Student: Which surface does the binder cover? The target is a DUF192 domain-containing protein from Leptospiraceae, and the design is a 67-residue minibinder.

Target: MFQLRSKLLPILLFLFAVSYNVNARDIEKITIYVDEHPLLVEIVNTPRDRARGLMYRKSMGENEGMLFVFSEPDYLSFWMKNTWIPLSIAYFNRDKRITDIHDMKPNQTKELYHSSEKALYALEVNQGWFAKRKIGKFGVLKIPDRVKAVQ

Starting design: GQHITDLSGFSVEEIREFFEQFDIETLEKEIAHLEKYGGTNPDKLTQLRVAREVLAEKIAEEERREQ

Folding the sequences together gives this model.
């Protein structure tokens, strides 16, 4: 009597509607700047979203990235498990200044990429994005004041 | 990448599952980092305790396989 496929349509419509509402409200993409260079970034500001990061993504646009937003400055560590895009990460202190930048190898889990100082933000971009623009230590993050961690 | 240091709000079991993903060498490095920078923060102390427990279990398992 129960056919798994006969229930797929209601489940699909529900997942589509939920995904649409989530994309419209919970997945926030904004334009930010590092020095004078624009990026369109996804904002990840909850522990669960930060833990997922860019896992399983196959590519990212040249001027796109992911901004990790924390509630308090702390020493941060990132790794590249199940992360297939070659990435660079910049750590920013509470004053929105770059403290350090790392190039990260795809699928590498034997090396952790630590912030050298307490950081409030981390920004992941395609590897080389900072170097091509001569962005380094003390580079300035500009973001809207409304961007905050959600607990 | 993915962030691995903001485990506040995670259960002890979730923290354990996280550290179980590391090999012994990587786990030793993370423990050293937590010892150096974790201070007396209760969340960091919990993470350090769990990481040490997982490391001890991995070492014991490796020793059993060698016998």

Tutor: The site is mostly loops, with a helical stretch and a few strand residues, and it mixes aromatic and charged side chains. All the structures and binding outcomes we discuss are computed, not measured.

Student: How does the binder swap His3→Tyr affect the bound state?

Tutor: Its predicted stability is about the same. Neither ring at this loop position gives a reliable pose, so there are no contacts to interpret. The starting design remains the template, our best design so far.

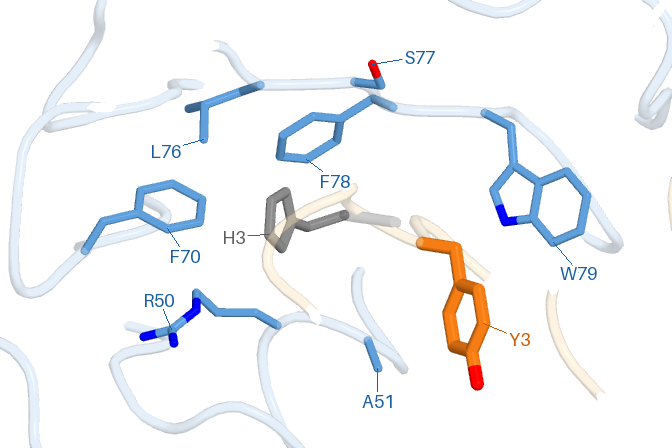
His3→Tyr, with the old side chain gray, the new one orange and target residues blue, including Arg50, Phe70 and Phe78. In every panel, a dashed line is a polar contact in that particular model; only those that persist from model to model count as bonds in the text.

Student: Is the Tyr37→Gln variant a stronger binder than the template, or a weaker one?

Tutor: A weaker one, by prediction, so Tyr37 stays in helix 2. The binder's placement is uncertain before and after, which leaves the loss unexplained.

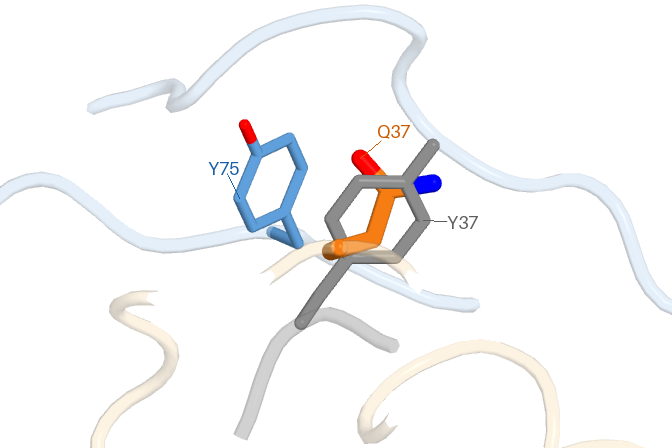
Tyr37→Gln beside target Tyr75.

Student: Before I order Asp23→Pro, does it hurt binding?

Tutor: No, it is predicted to help. The binder now takes a definite pose, with Pro23 grazing target Trp79 and Thr109. Such light contact suggests that proline may work by stiffening the loop between helices 1 and 2. This variant becomes the template.

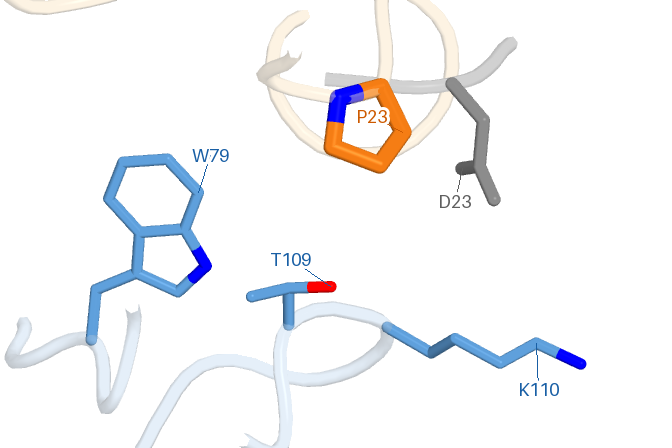
Asp23→Pro with target Trp79, Thr109 and Lys110.

Student: What does Thr5→Ser do to the bound state?

Tutor: It destabilises the modelled complex. The binder's loop residue Thr5 rests against target Ser77, and with serine the pose becomes uncertain again. Threonine's extra methyl may help steady the loop in this particular template, which we keep.

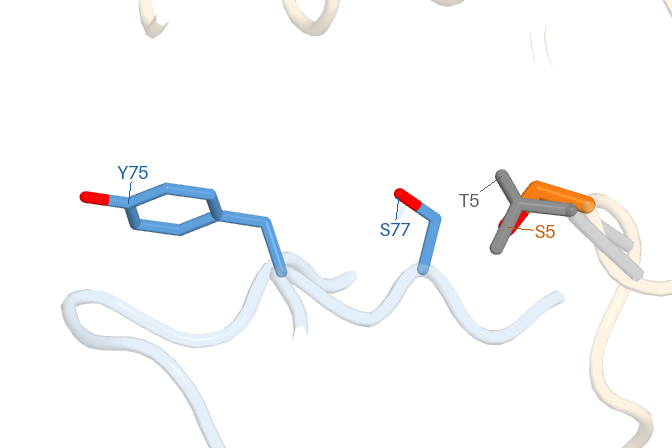
Thr5→Ser with target Tyr75 and Ser77.

Student: Stronger or weaker with Ser8→Phe?

Tutor: Predicted binding is weaker, so the swap is dropped. Binder Ser8 only brushes target Pro47, and phenylalanine leaves no dependable pose. A large hydrophobic ring may be hard to accommodate in this loop.

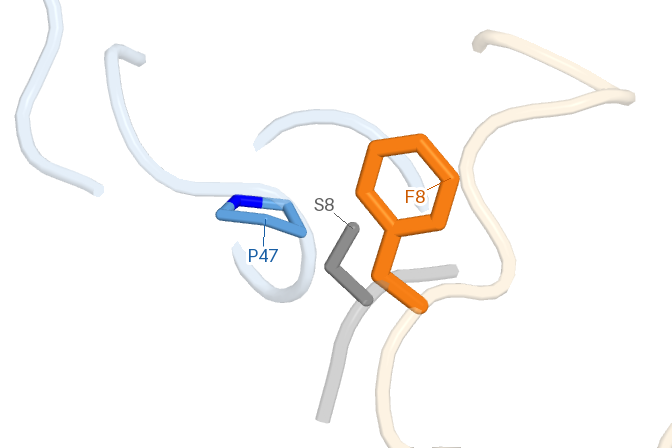
Ser8→Phe beside target Pro47.

Student: Would binding suffer with His3→Asp?

Tutor: No, it is expected to improve. Histidine packs against target Arg50, Phe70, Leu76 and Phe78, with a backbone hydrogen bond to Arg50. Aspartate gives up Leu76, keeps the rest and adds a salt bridge to Arg50, while binder Asp6 and Ser8 settle against target Pro47. A small acid plausibly suits that arginine's neighbourhood, and Asp3 joins the template.

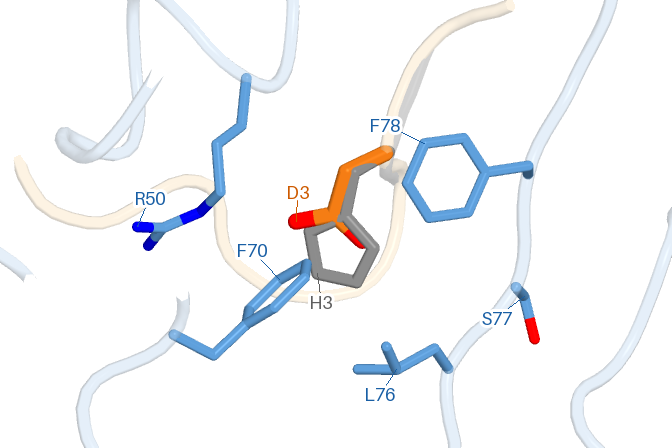
His3→Asp with target Arg50, Phe70, Leu76 and Phe78.

Student: How would you characterise the impact of Glu62→Arg on the bound state?

Tutor: It is greatly stabilised in the prediction, and the swap is carried forward. Yet neither residue, on helix 3, makes lasting contact with the target. Elsewhere, binder Gly1 and Thr26 gain hydrogen bonds to the backbones of target Leu54 and Thr109 respectively, and binder Gln21 packs against target Lys81. Binder Gln2, Ile4 and Ser8 lose their respective contacts with target Ala51, Leu112 and Pro47. The charge reversal may act indirectly, but the contacts don't show how.

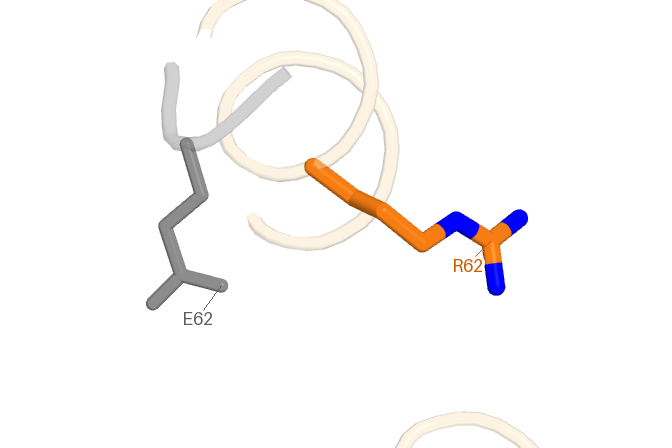
Glu62→Arg, with the old binder laid onto the new pose and no target residue near enough to draw.

Student: Does Lys44→Arg make a stronger binder or a weaker one?

Tutor: Neither; computed binding is equivalent. Both side chains reach from helix 3 to form a salt bridge with target Asp74, so either positive group seems to serve. The template keeps lysine.

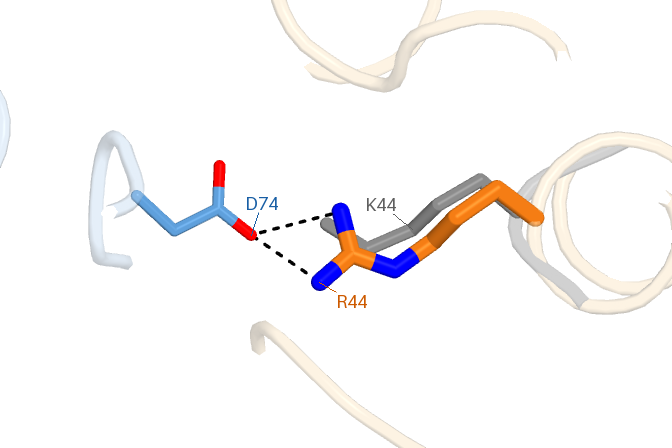
Lys44→Arg beside target Asp74.

Student: Before I order Thr5→Ser and Glu30→Arg together, do they hurt binding?

Tutor: No, the pair improves predicted binding, and both enter the template. Like threonine, binder Ser5 lies against target Leu76 and hydrogen-bonds to the backbone of target Ser77, though the backbone-to-backbone bond goes. On helix 2, Glu30 hydrogen-bonds to target Ser77, whereas Arg30 only skims it and target Leu112. Binder Gln2 gains contacts with target Arg52 and Thr83, binder Ile4 regains target Leu112, and binder Asp3 loses its salt bridge.

Serine alone fares worse in an earlier template, but neither swap is isolated in this one, so neither can take the credit.

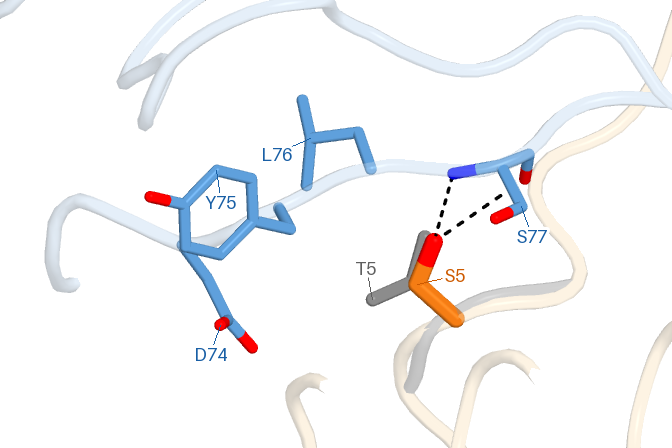
Thr5→Ser with target Asp74, Tyr75, Leu76 and Ser77.

Student: How does the bound state respond to Gly1→Ala?

Tutor: Its computed stability hardly changes, so glycine stays. At the binder's tip, Gly1 hydrogen-bonds through its backbone to target Leu54 and Glu124. Alanine keeps the Glu124 bond but trades Leu54 for packing against target Phe78 and Met104. Binder Asp3 recovers its salt bridge, while binder Gln2 gains a bond to target Ala51 and lets go of target Arg52, Lys81 and Thr83. The gains and losses may cancel.

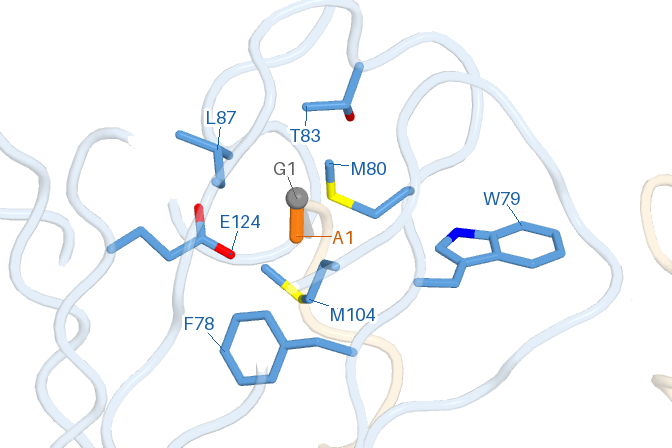
Gly1→Ala with target residues including Phe78, Met104 and Glu124.

Student: Which describes the Tyr37→His variant, stronger or weaker?

Tutor: Neither; it is predicted to match the template, which stays. Both rings lean on target Tyr75, so the smaller one apparently does the same job.

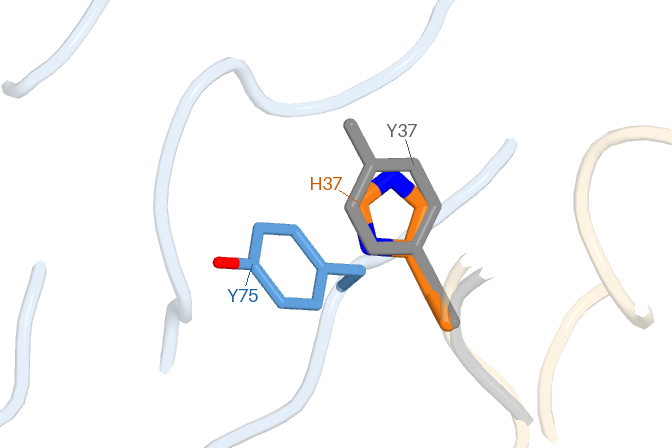
Tyr37→His beside target Tyr75.

Student: Would ordering Tyr37→Ile cost any binding?

Tutor: No, it is essentially neutral in the model, and tyrosine is retained. Isoleucine also packs against target Tyr75. Binder Ser5 and Arg30 gain contacts with target Ser77, and binder Asp6 with target Phe70, while binder Gly9 loses its bond to target Arg48. An aromatic ring seems unnecessary here. Flexible, polar glutamine may pack less well, though its result comes from a template with no settled pose.

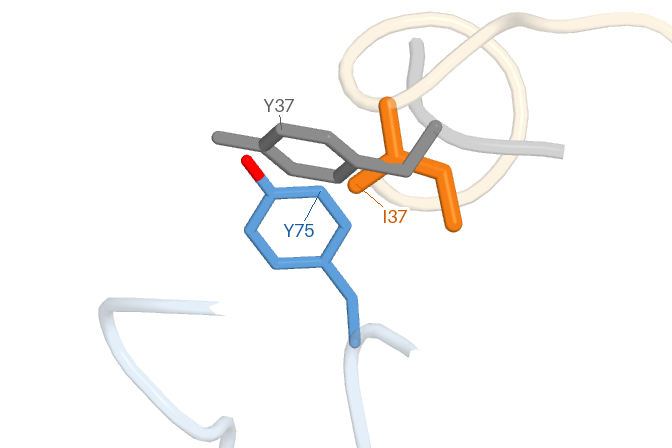
Tyr37→Ile beside target Tyr75.

Student: What is the impact of Arg30→Phe on the bound state?

Tutor: It is predicted to be about as stable. Phenylalanine sits against target Leu112, which arginine only grazes, and binder Ser5 gains packing with target Ser77, but binder Asp6 comes off target Pro47. The added hydrophobic contact brings no evident net benefit, so Arg30 stays.

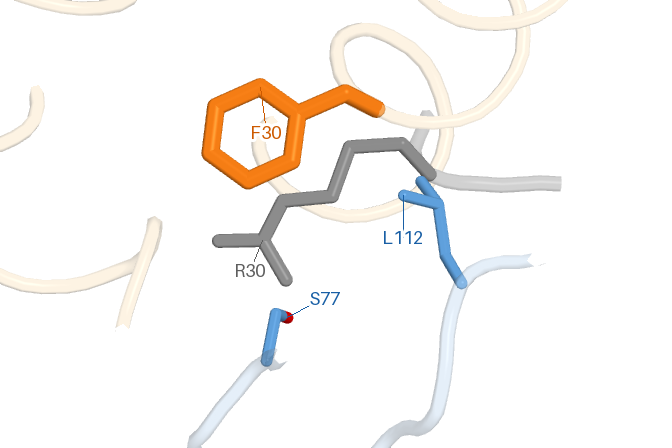
Arg30→Phe with target Ser77 and Leu112.

Student: Is Gln2→Asn stronger or weaker than the template?

Tutor: Neither, as modelled. The shorter amide keeps this loop's packing against target Ala51, Arg52 and Met55 and its hydrogen bonds to target Trp79 and Lys81. It loses the packing against Trp79 and the bond to target Thr83, which suggests those are dispensable. The template keeps glutamine.

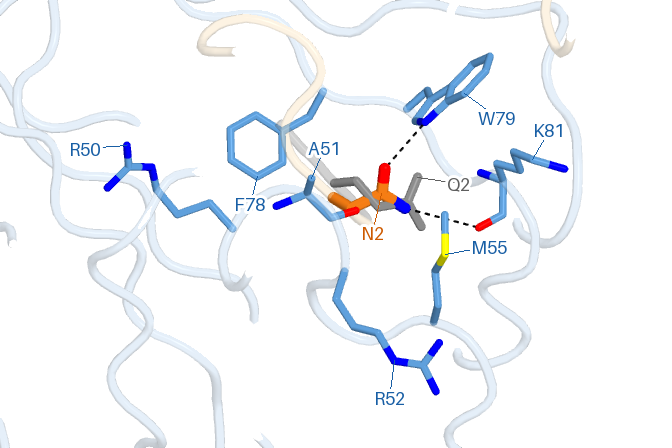
Gln2→Asn with target residues including Ala51, Arg52, Met55, Trp79 and Lys81.

Student: Before Phe10→Tyr goes on the order sheet, does it harm binding?

Tutor: No, the expected effect is negligible. The binder's loop residue Phe10 lies against target Pro47 and Arg48. Tyrosine holds only Arg48, and binder Gly9 loses its backbone bond to that arginine. The hydroxyl appears tolerated without being useful, and the template is unchanged.

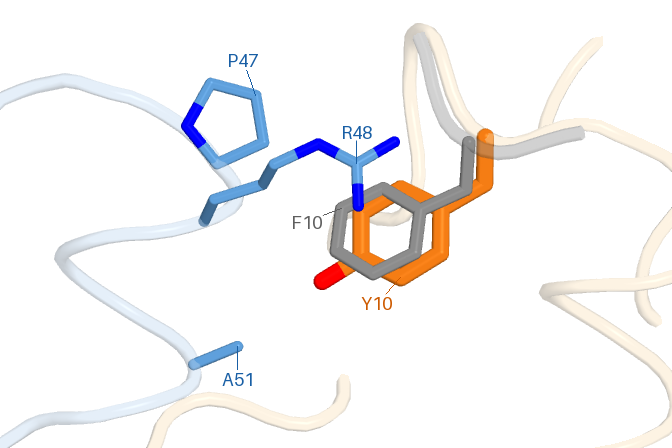
Phe10→Tyr with target Pro47, Arg48 and Ala51.

Student: How does Ser8→Glu affect the bound state?

Tutor: Its predicted stability is essentially unaltered, so serine stays. Glutamate brushes target Pro47, as serine does, and also target Gln151, while binder Gln21 loses its hydrogen bond to target Lys81. Given the phenylalanine result, this peripheral position may accept polar side chains more readily than a bulky ring.

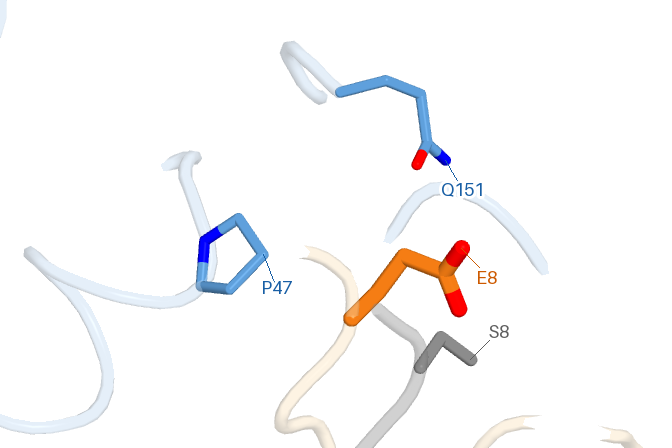
Ser8→Glu with target Pro47 and Gln151.

Student: Which design is best overall?

Tutor: The template carrying His3→Asp, Thr5→Ser, Asp23→Pro, Glu30→Arg and Glu62→Arg. It is predicted to bind far better than the start, with a confidently modelled interface.

Its sequence: GQDISDLSGFSVEEIREFFEQFPIETLEKRIAHLEKYGGTNPDKLTQLRVAREVLAEKIAERERREQ

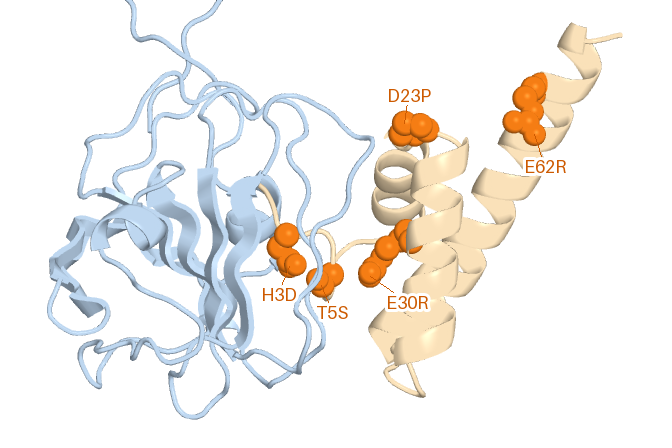
The whole final complex, with the target pale blue, the binder pale orange and side chains that differ from the start as orange spheres.

Student: So what does this target want from a binder?

Tutor: The predictions favour an N-terminal loop that pairs with the target's backbone: binder Gly1, Gln2, Asp3 and Ile4 bond to target Leu54, Trp79, Arg50 and Ser77 respectively. An amide suits position 2, and a small acid beats histidine at 3, even though its salt bridge comes and goes. Hydrophobic Ile4 meets target Trp79 and Leu112, and a small hydroxyl side chain at 5 sits by target Leu76. Binder Asp6 and Glu14 pair with target Arg50 and Arg48, and binder Phe22 covers target Trp79, though no swap tests these residues or Ile4.

Further along, the models accept phenylalanine or tyrosine at 10, a ring or branched hydrophobe at 37 against target Tyr75, and lysine or arginine at 44 opposite target Asp74. They favour proline at 23, arginine at 62 despite its lack of steady target contact, and Ser5 and Arg30 as a pair. On the evidence of the early templates, they advise against phenylalanine at 8, glutamine at 37 and serine at 5 on its own.